The target was 7,8-dihydroneopterin aldolase.

Target sequence: MDKVYVTGLKVDAYIGVYDWEHEQTQPLILDLEMDWDHRKAAESEQLNDALDYDALSQAVIQFIQARPRALIETIAEEVAQLILQQFKTPRVRVKVAKPQAVPAAQYTAVEIVRSQVR

Starting nanobody, numbered sequentially along the chain: DVQLVESGGGLVQPGGSLRLSCAASGFTFDTWLMGWFRQAPGKEREFIGAIFVLVGIPFYAISEKGRFTISRDNSKNTLYLQMNSLRPEDTAVYYCAKADEVPKDIYKDYDYWGQGTLVTVSS

Modelled complex:
């Protein structure tokens, strides 16, 4: 299946369960992969036939930044449902990386794959 | 054509509760956000909170202290604001608003606005 990628999307978010995490934002890095057949857009050269990755990226940023979450698992799940419901993609892979979670690691991350039901 | 009609405002004593309703008509399924704002006499319009309509997830202004709850009834196409522990400084005209596309600023850039409902908190 053809794909659209949004890779390395940086979002400053309130994330975590510790007191210091409630007092300041942390960077999160998202990798998003959406199933999308590109043949129609390639033939027509019409933006409406392509997945609007700019709108998708802004929606994801705003959605994450609108409220704090305790777990990156929650962010991954909610972002996947947002993308599936708001954009016409049958399947999305969402990876959420938290660079500051373990100082000895470059990041910790969760990754999920979700599809339209039916 | 989109219409938003607020109701449920009125006079309430300090410490009381009130539930505002916003009936939306004309267009419902492509909505990104619905939200509540208020404007007290002589003050700028203030964001209270909003809901991401399709996923049903609410969020609130940082200044909000947890006295207000936003919910939506999809079967009635109605947005609610439950206000508890009301204080005289909550006296304002309360507005419902709707954004159909991702706005530049989710705290103010909404496409459609109701005419407002007055809430007065006084003894």
């Amino acid at each position: 299946m053809d794909k659209v990628y949004v890779t390395g999307l940086k979002v400053d978010a309130y994330i975590g369960v510790y007191d210091w995490e409630h007092e300041q934002t942390q960077p999160l890095i998202l990798d998003l992969e959406m199933d999308w057949d590109h043949r129609k857009a390639a033939e027509s050269e019409q933006l409406n036939d392509a997945l609007d990755y700019d709108a998708l990226s802004q929606a994801v940023i705003q959605f994450i930044q609108a409220r704090p979450r305790a777990l990156i698992e929650t962010i991954a799940e909610e972002v996947a449902q947002l993308i599936l419901q708001q954009f016409k993609t049958p399947r999305v892979r969402v990876k959420v990386a938290k660079p500051q979670a373990v100082p000895a690691a470059q990041y910790t991350a969760v990754e999920i794959v979700r599809s339209q039901v039916r | 054509d989109v219409q938003l009609v607020e109701s449920g405002g009125g006079l309430v004593q300090p410490g009381g509760s009130l539930r505002l309703s916003c009936a939306a008509s004309g267009f419902t399924f492509d909505t990104w956000l619905m939200g509540w704002f208020r404007q007290a006499p002589g003050k700028e319009r203030e964001f209270i909170g909003a809901i991401f309509v399709l996923v049903g997830i609410p969020f609130y202004a940082i200044s909000e202290k947890g006295r207000f709850t936003i919910s939506r009834d999809n079967s009635k196409n109605t947005l609610y604001l439950q206000m508890n522990s009301l204080r005289p400084e909550d006296t304002a005209v309360y507005y419902c608003a709707k954004a159909d596309e991702v706005p530049k600023d989710i705290y103010k850039d909404y496409d459609y606005w109701g005419q407002g409902t007055l809430v007065t908190v006084s003894s």

All structures and effects described here came from computation, and none was measured in an experiment.

The first mutant carried W32→K in the binder's CDR1, where the tryptophan lay against target residues A59, L82 and Q86. The replacement was predicted to be severely damaging relative to the starting design. No reliable binding mode emerged, probably because a flexible, charged lysine was a poor substitute for a broad ring over the nonpolar A59 and L82.

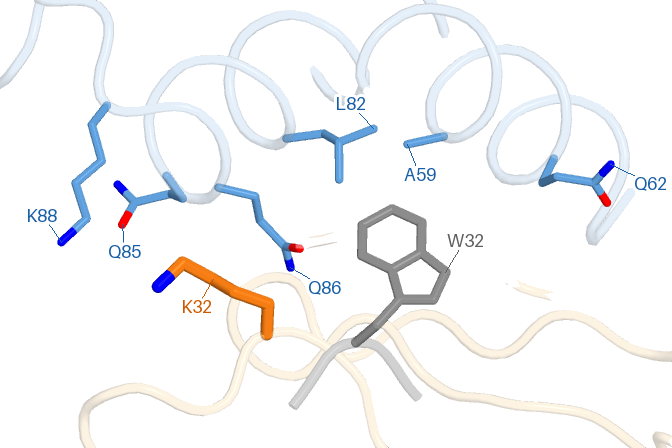
W32→K near target A59, L82 and Q86, with the old side chain in gray, the new one in orange and target residues in blue. Each close-up shows one of several predicted models, with close polar atoms joined by dashes; the discussion ignores those that don't recur across predictions.

I106→E altered a CDR3 isoleucine that touched Q62 and A66 on a target helix. Predicted affinity was far lower than for the starting design. The mutant could not be placed on the target with confidence; a carboxylate beside the methyl group of A66 may have lost hydration without finding a charged partner.

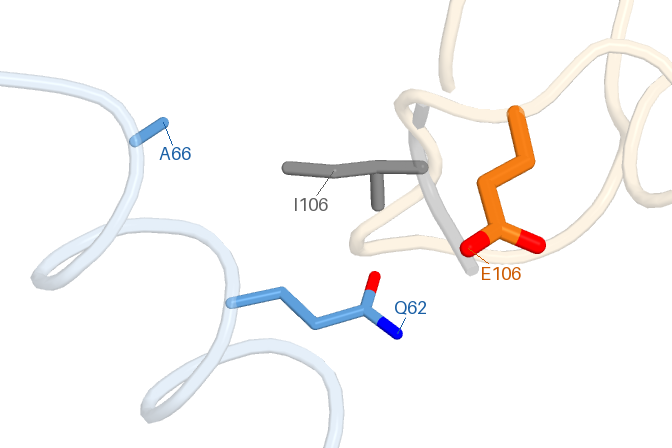
I106→E, overlaid on the earlier pose, with target Q62 and A66.

W32→T put a small, branched residue in place of the binder tryptophan that covered target A59, L82 and Q86. This mutant was expected to be a much weaker binder than the starting design. Its position on the target was uncertain, and threonine was probably too short and polar to span the same patch.

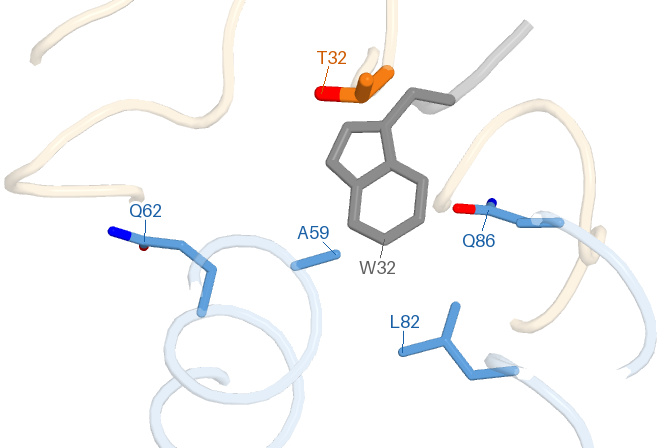
W32→T with target A59, Q62, L82 and Q86.

In CDR2, F52→V replaced a phenylalanine that rested on target F63 and A66. The change was predicted to be highly damaging to the starting design, and no dependable complex was obtained. Because valine is also hydrophobic, the result suggested a need for the reach or flat face of the ring next to F63.

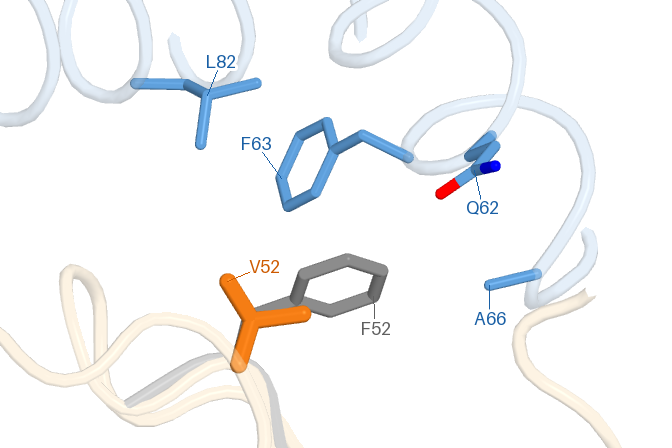
F52→V, superimposed on the earlier pose, beside target F63 and A66.

F52→P + V55→P + Y107→F changed two binder loops. F52 had contacted target F63 and A66, V55 had contacted F63 and L82, and Y107 had only grazed Q65. Predicted affinity fell far below that of the starting design, with no well-defined binding mode. Two prolines may have distorted CDR2 while removing nonpolar surface, although the three effects could not be separated.

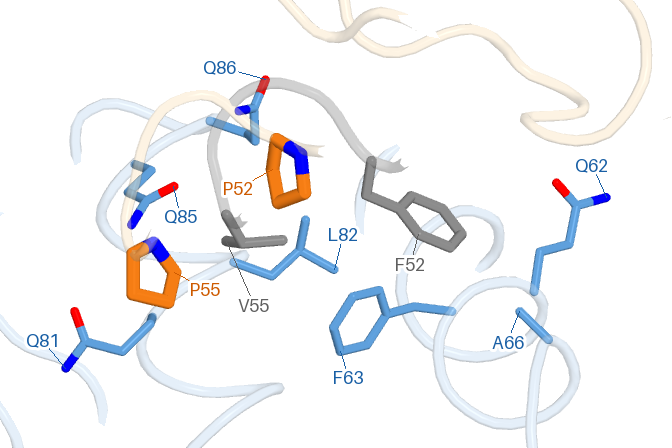
F52→P and V55→P with target F63, A66 and L82.

The next mutant was W32→Y + F52→N + I57→Y. On the target, W32 had met A59, L82 and Q86, F52 had met F63 and A66, and I57 had met F63, R67 and E78. The combination was expected to bind much more weakly than the starting design. Its contacts could not be assigned reliably. A polar asparagine at position 52 was a plausible cause, given the earlier loss of that ring, but either tyrosine could have contributed.

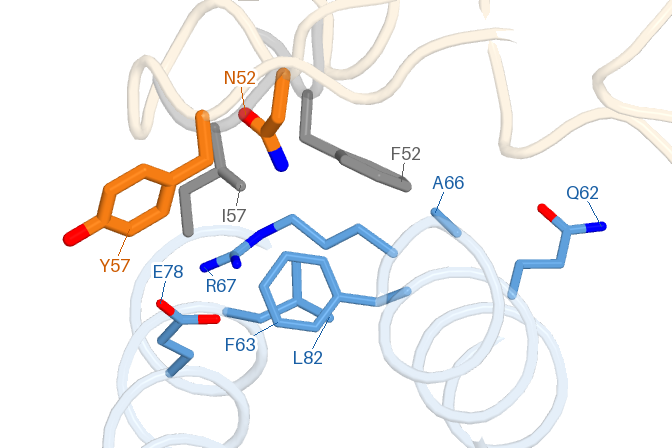
F52→N and I57→Y, overlaid on the earlier pose, with target F63, A66, R67 and E78.

W32→Q placed a neutral amide where the binder's indole had lain over target A59, L82 and Q86. Predicted affinity was much lower than that of the starting design, and the binding orientation was unresolved. Together with lysine and threonine, glutamine suggested that polar, non-aromatic side chains suited this site poorly whether charged or not.

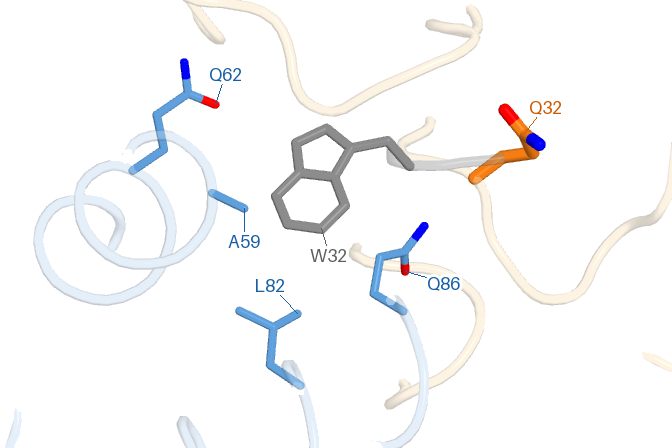
W32→Q, superimposed on the earlier pose, near target A59, L82 and Q86.

I57→Q changed the CDR2 isoleucine that sat against target F63, R67 and E78. It was predicted to be very damaging to the starting design, and no trustworthy arrangement was found. Although glutamine could in principle hydrogen-bond to the two charged residues, nonpolar contact with their carbon chains and with F63 probably mattered more.

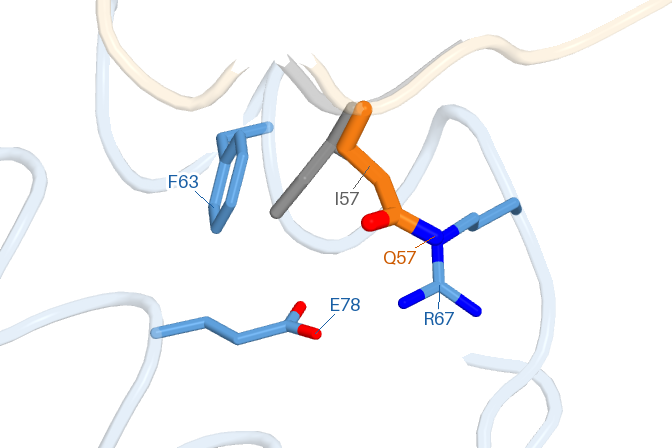
I57→Q, overlaid on the earlier pose, with target F63, R67 and E78.

F59→T replaced a CDR2 phenylalanine whose only steady target partner was A66. The mutant was expected to be a far weaker binder than the starting design. It adopted no convincing binding mode. Alanine leaves a helix surface open to a large side chain, and threonine may have been unable to cover that surface.

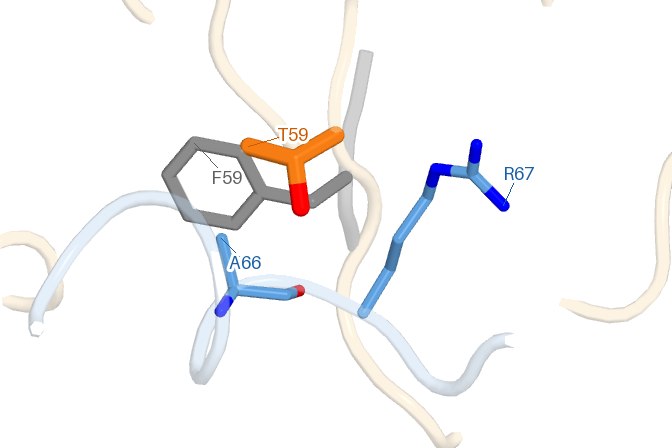
F59→T beside target A66 and R67.

L54→M exchanged the CDR2 leucine lying against target Q85 and Q86 for an unbranched residue. Predicted affinity was higher than for the starting design, and this mutant became the best design so far. Methionine touched the same two glutamines, so no new partner explained the gain; its longer, more flexible chain may have fitted them more closely.

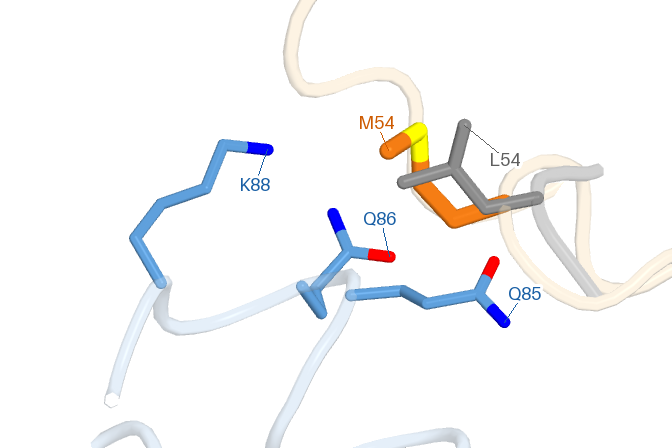
L54→M with target Q85, Q86 and K88.

With M54 retained, Y107→R changed a CDR3 tyrosine that had no persistent target contact. The replacement was predicted to be tolerated, leaving the design essentially level with the best so far, and was not kept. The arginine formed a hydrogen bond to the backbone of target A66, a gain perhaps offset by the cost of ordering and desolvating its long side chain.

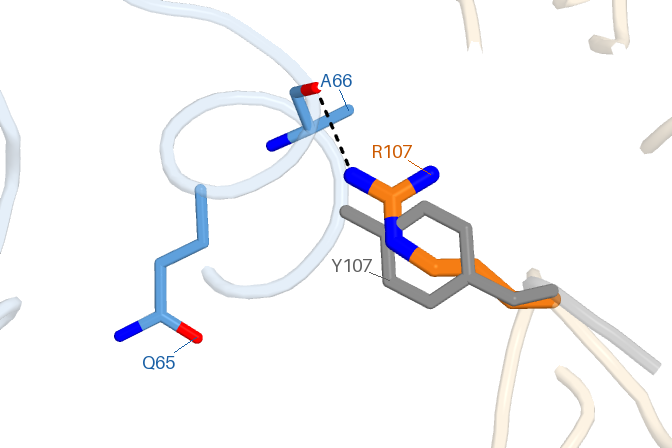
Y107→R near target Q65 and A66.

F59→L put an aliphatic side chain in place of the binder ring resting on target A66. Predicted affinity was far below that of the best design so far, and the complex was poorly defined. With threonine and leucine both disfavored, the site appeared to require the size or shape of phenylalanine as well as hydrophobicity.

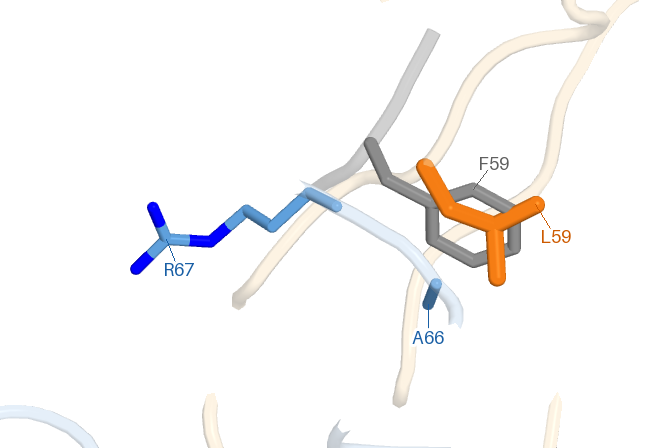
F59→L beside target A66 and R67.

M54→S + V55→Y + P58→R fell entirely within CDR2. M54 had touched target Q85 and Q86, V55 had sat among F63, Q81 and L82, and P58 had only brushed R67. The mutant was expected to be a much weaker binder than the best design so far and could not be positioned reliably. Lost contact at 54, crowding at 55 or a loosened loop at 58 could each have been responsible.

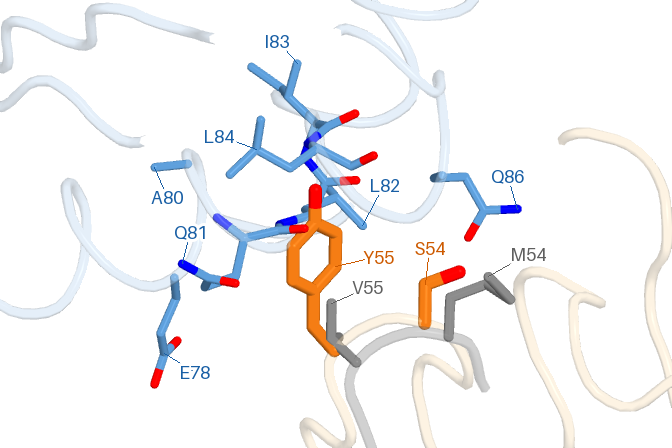
M54→S and V55→Y, superimposed on the earlier pose, with target Q81, L82 and Q86.

F52→K introduced a positive charge at the binder position facing target F63 and A66. It was predicted to be severely damaging to the best design so far. No credible binding mode remained, presumably because lysine both removed the ring and brought an ammonium group onto a nonpolar surface.

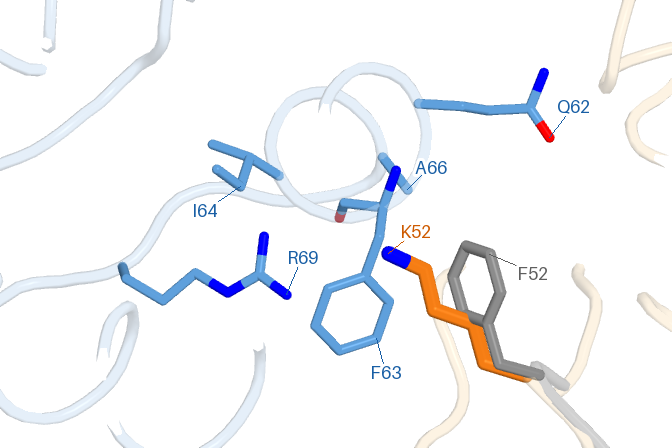
F52→K, overlaid on the earlier pose, near target Q62, F63 and A66.

I106→P replaced the CDR3 isoleucine, which in the M54 design contacted target Q62. The change was predicted to be advantageous and joined M54 in the best design so far. Proline kept the contact with Q62, and binder P103 now also lay against that residue. Unlike glutamate, proline added no charge, and its restricted backbone may have held the loop in a suitable shape.

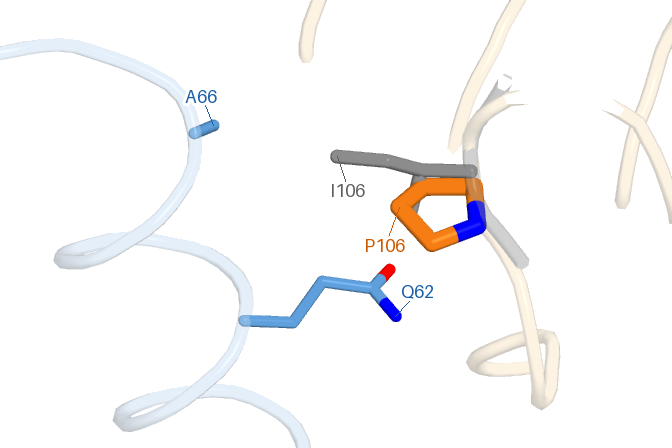
I106→P with target Q62 and A66.

In the design carrying M54 and P106, F52→M substituted a flexible thioether for the ring on target F63 and A66. Predicted affinity dropped sharply, and the mutant's placement was uncertain. Since valine, lysine and methionine had all fared poorly, a rigid aromatic face seemed to be the feature that mattered at position 52.

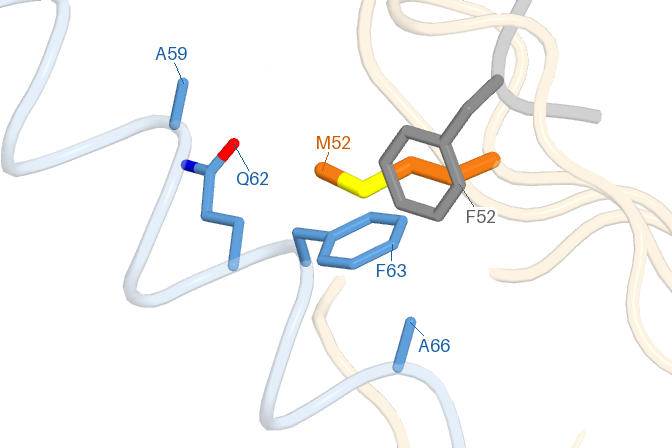
F52→M with target A59, Q62, F63 and A66.

F29→S + W32→F + A99→V combined two CDR1 replacements with one in CDR3. W32 had covered target A59, L82 and Q86 and hydrogen-bonded to Q62, whereas F29 and A99 had no lasting target contact. The mutant was expected to be a stronger binder than the best design so far, and all three replacements were kept.

F32 still touched A59 and Q86 but lacked the L82 contact and the hydrogen bond, while S29 and V99 made no steady target contact. Binder V102 gained a contact with target A55, and both V102 and P103 ceased to pack against Q62. Phenylalanine may have preserved enough aromatic surface while the loops adjusted, but the contacts did not clearly explain the gain, and no single replacement could be credited.

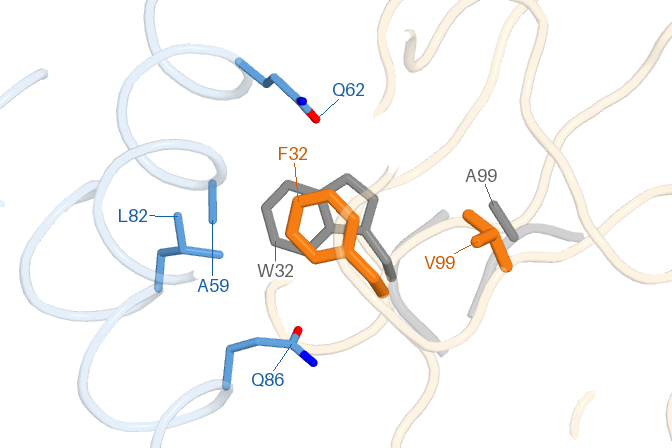
W32→F and A99→V with target A59, Q62, L82 and Q86.

The best design overall carried F29→S + W32→F + L54→M + A99→V + I106→P. Its predicted affinity was far higher than that of the starting design, and its interface was modelled with confidence.

Final sequence: DVQLVESGGGLVQPGGSLRLSCAASGFTSDTFLMGWFRQAPGKEREFIGAIFVMVGIPFYAISEKGRFTISRDNSKNTLYLQMNSLRPEDTAVYYCAKVDEVPKDPYKDYDYWGQGTLVTVSS

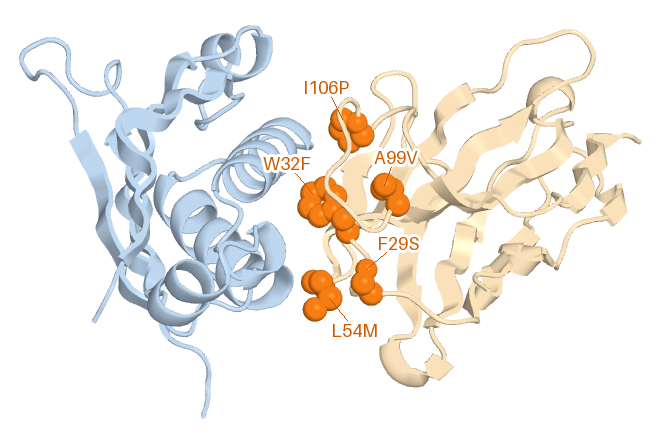
The whole final complex, with the target in pale blue, the binder in pale orange and side chains that differ from the start as orange spheres.

Overall, the predictions favored a largely nonpolar binder surface over the target's helical patch of A59, F63, A66 and L82. In CDR2 they favored phenylalanine at 52 against F63 and A66, phenylalanine at 59 against A66, isoleucine over glutamine at 57, and methionine over leucine at 54 beside Q85 and Q86. Binder V55, never varied alone, sat among target F63, Q81, L82 and Q85. In CDR1, position 32 suited an aromatic ring, either tryptophan or, alongside S29 and V99, phenylalanine, and the unvaried D30 formed a salt bridge with target K88 in the final model. In CDR3, proline was preferred at 106 against target Q62, while P103 made a backbone hydrogen bond to that glutamine and V102 covered A55, Q58 and A59. An added hydrogen bond from binder position 107 brought no predicted benefit. The predictions argued against the charged or polar, non-aromatic residues tried at binder positions 32, 52, 57, 59 and 106, and against giving up the rings at 52 and 59 even for other hydrophobic side chains.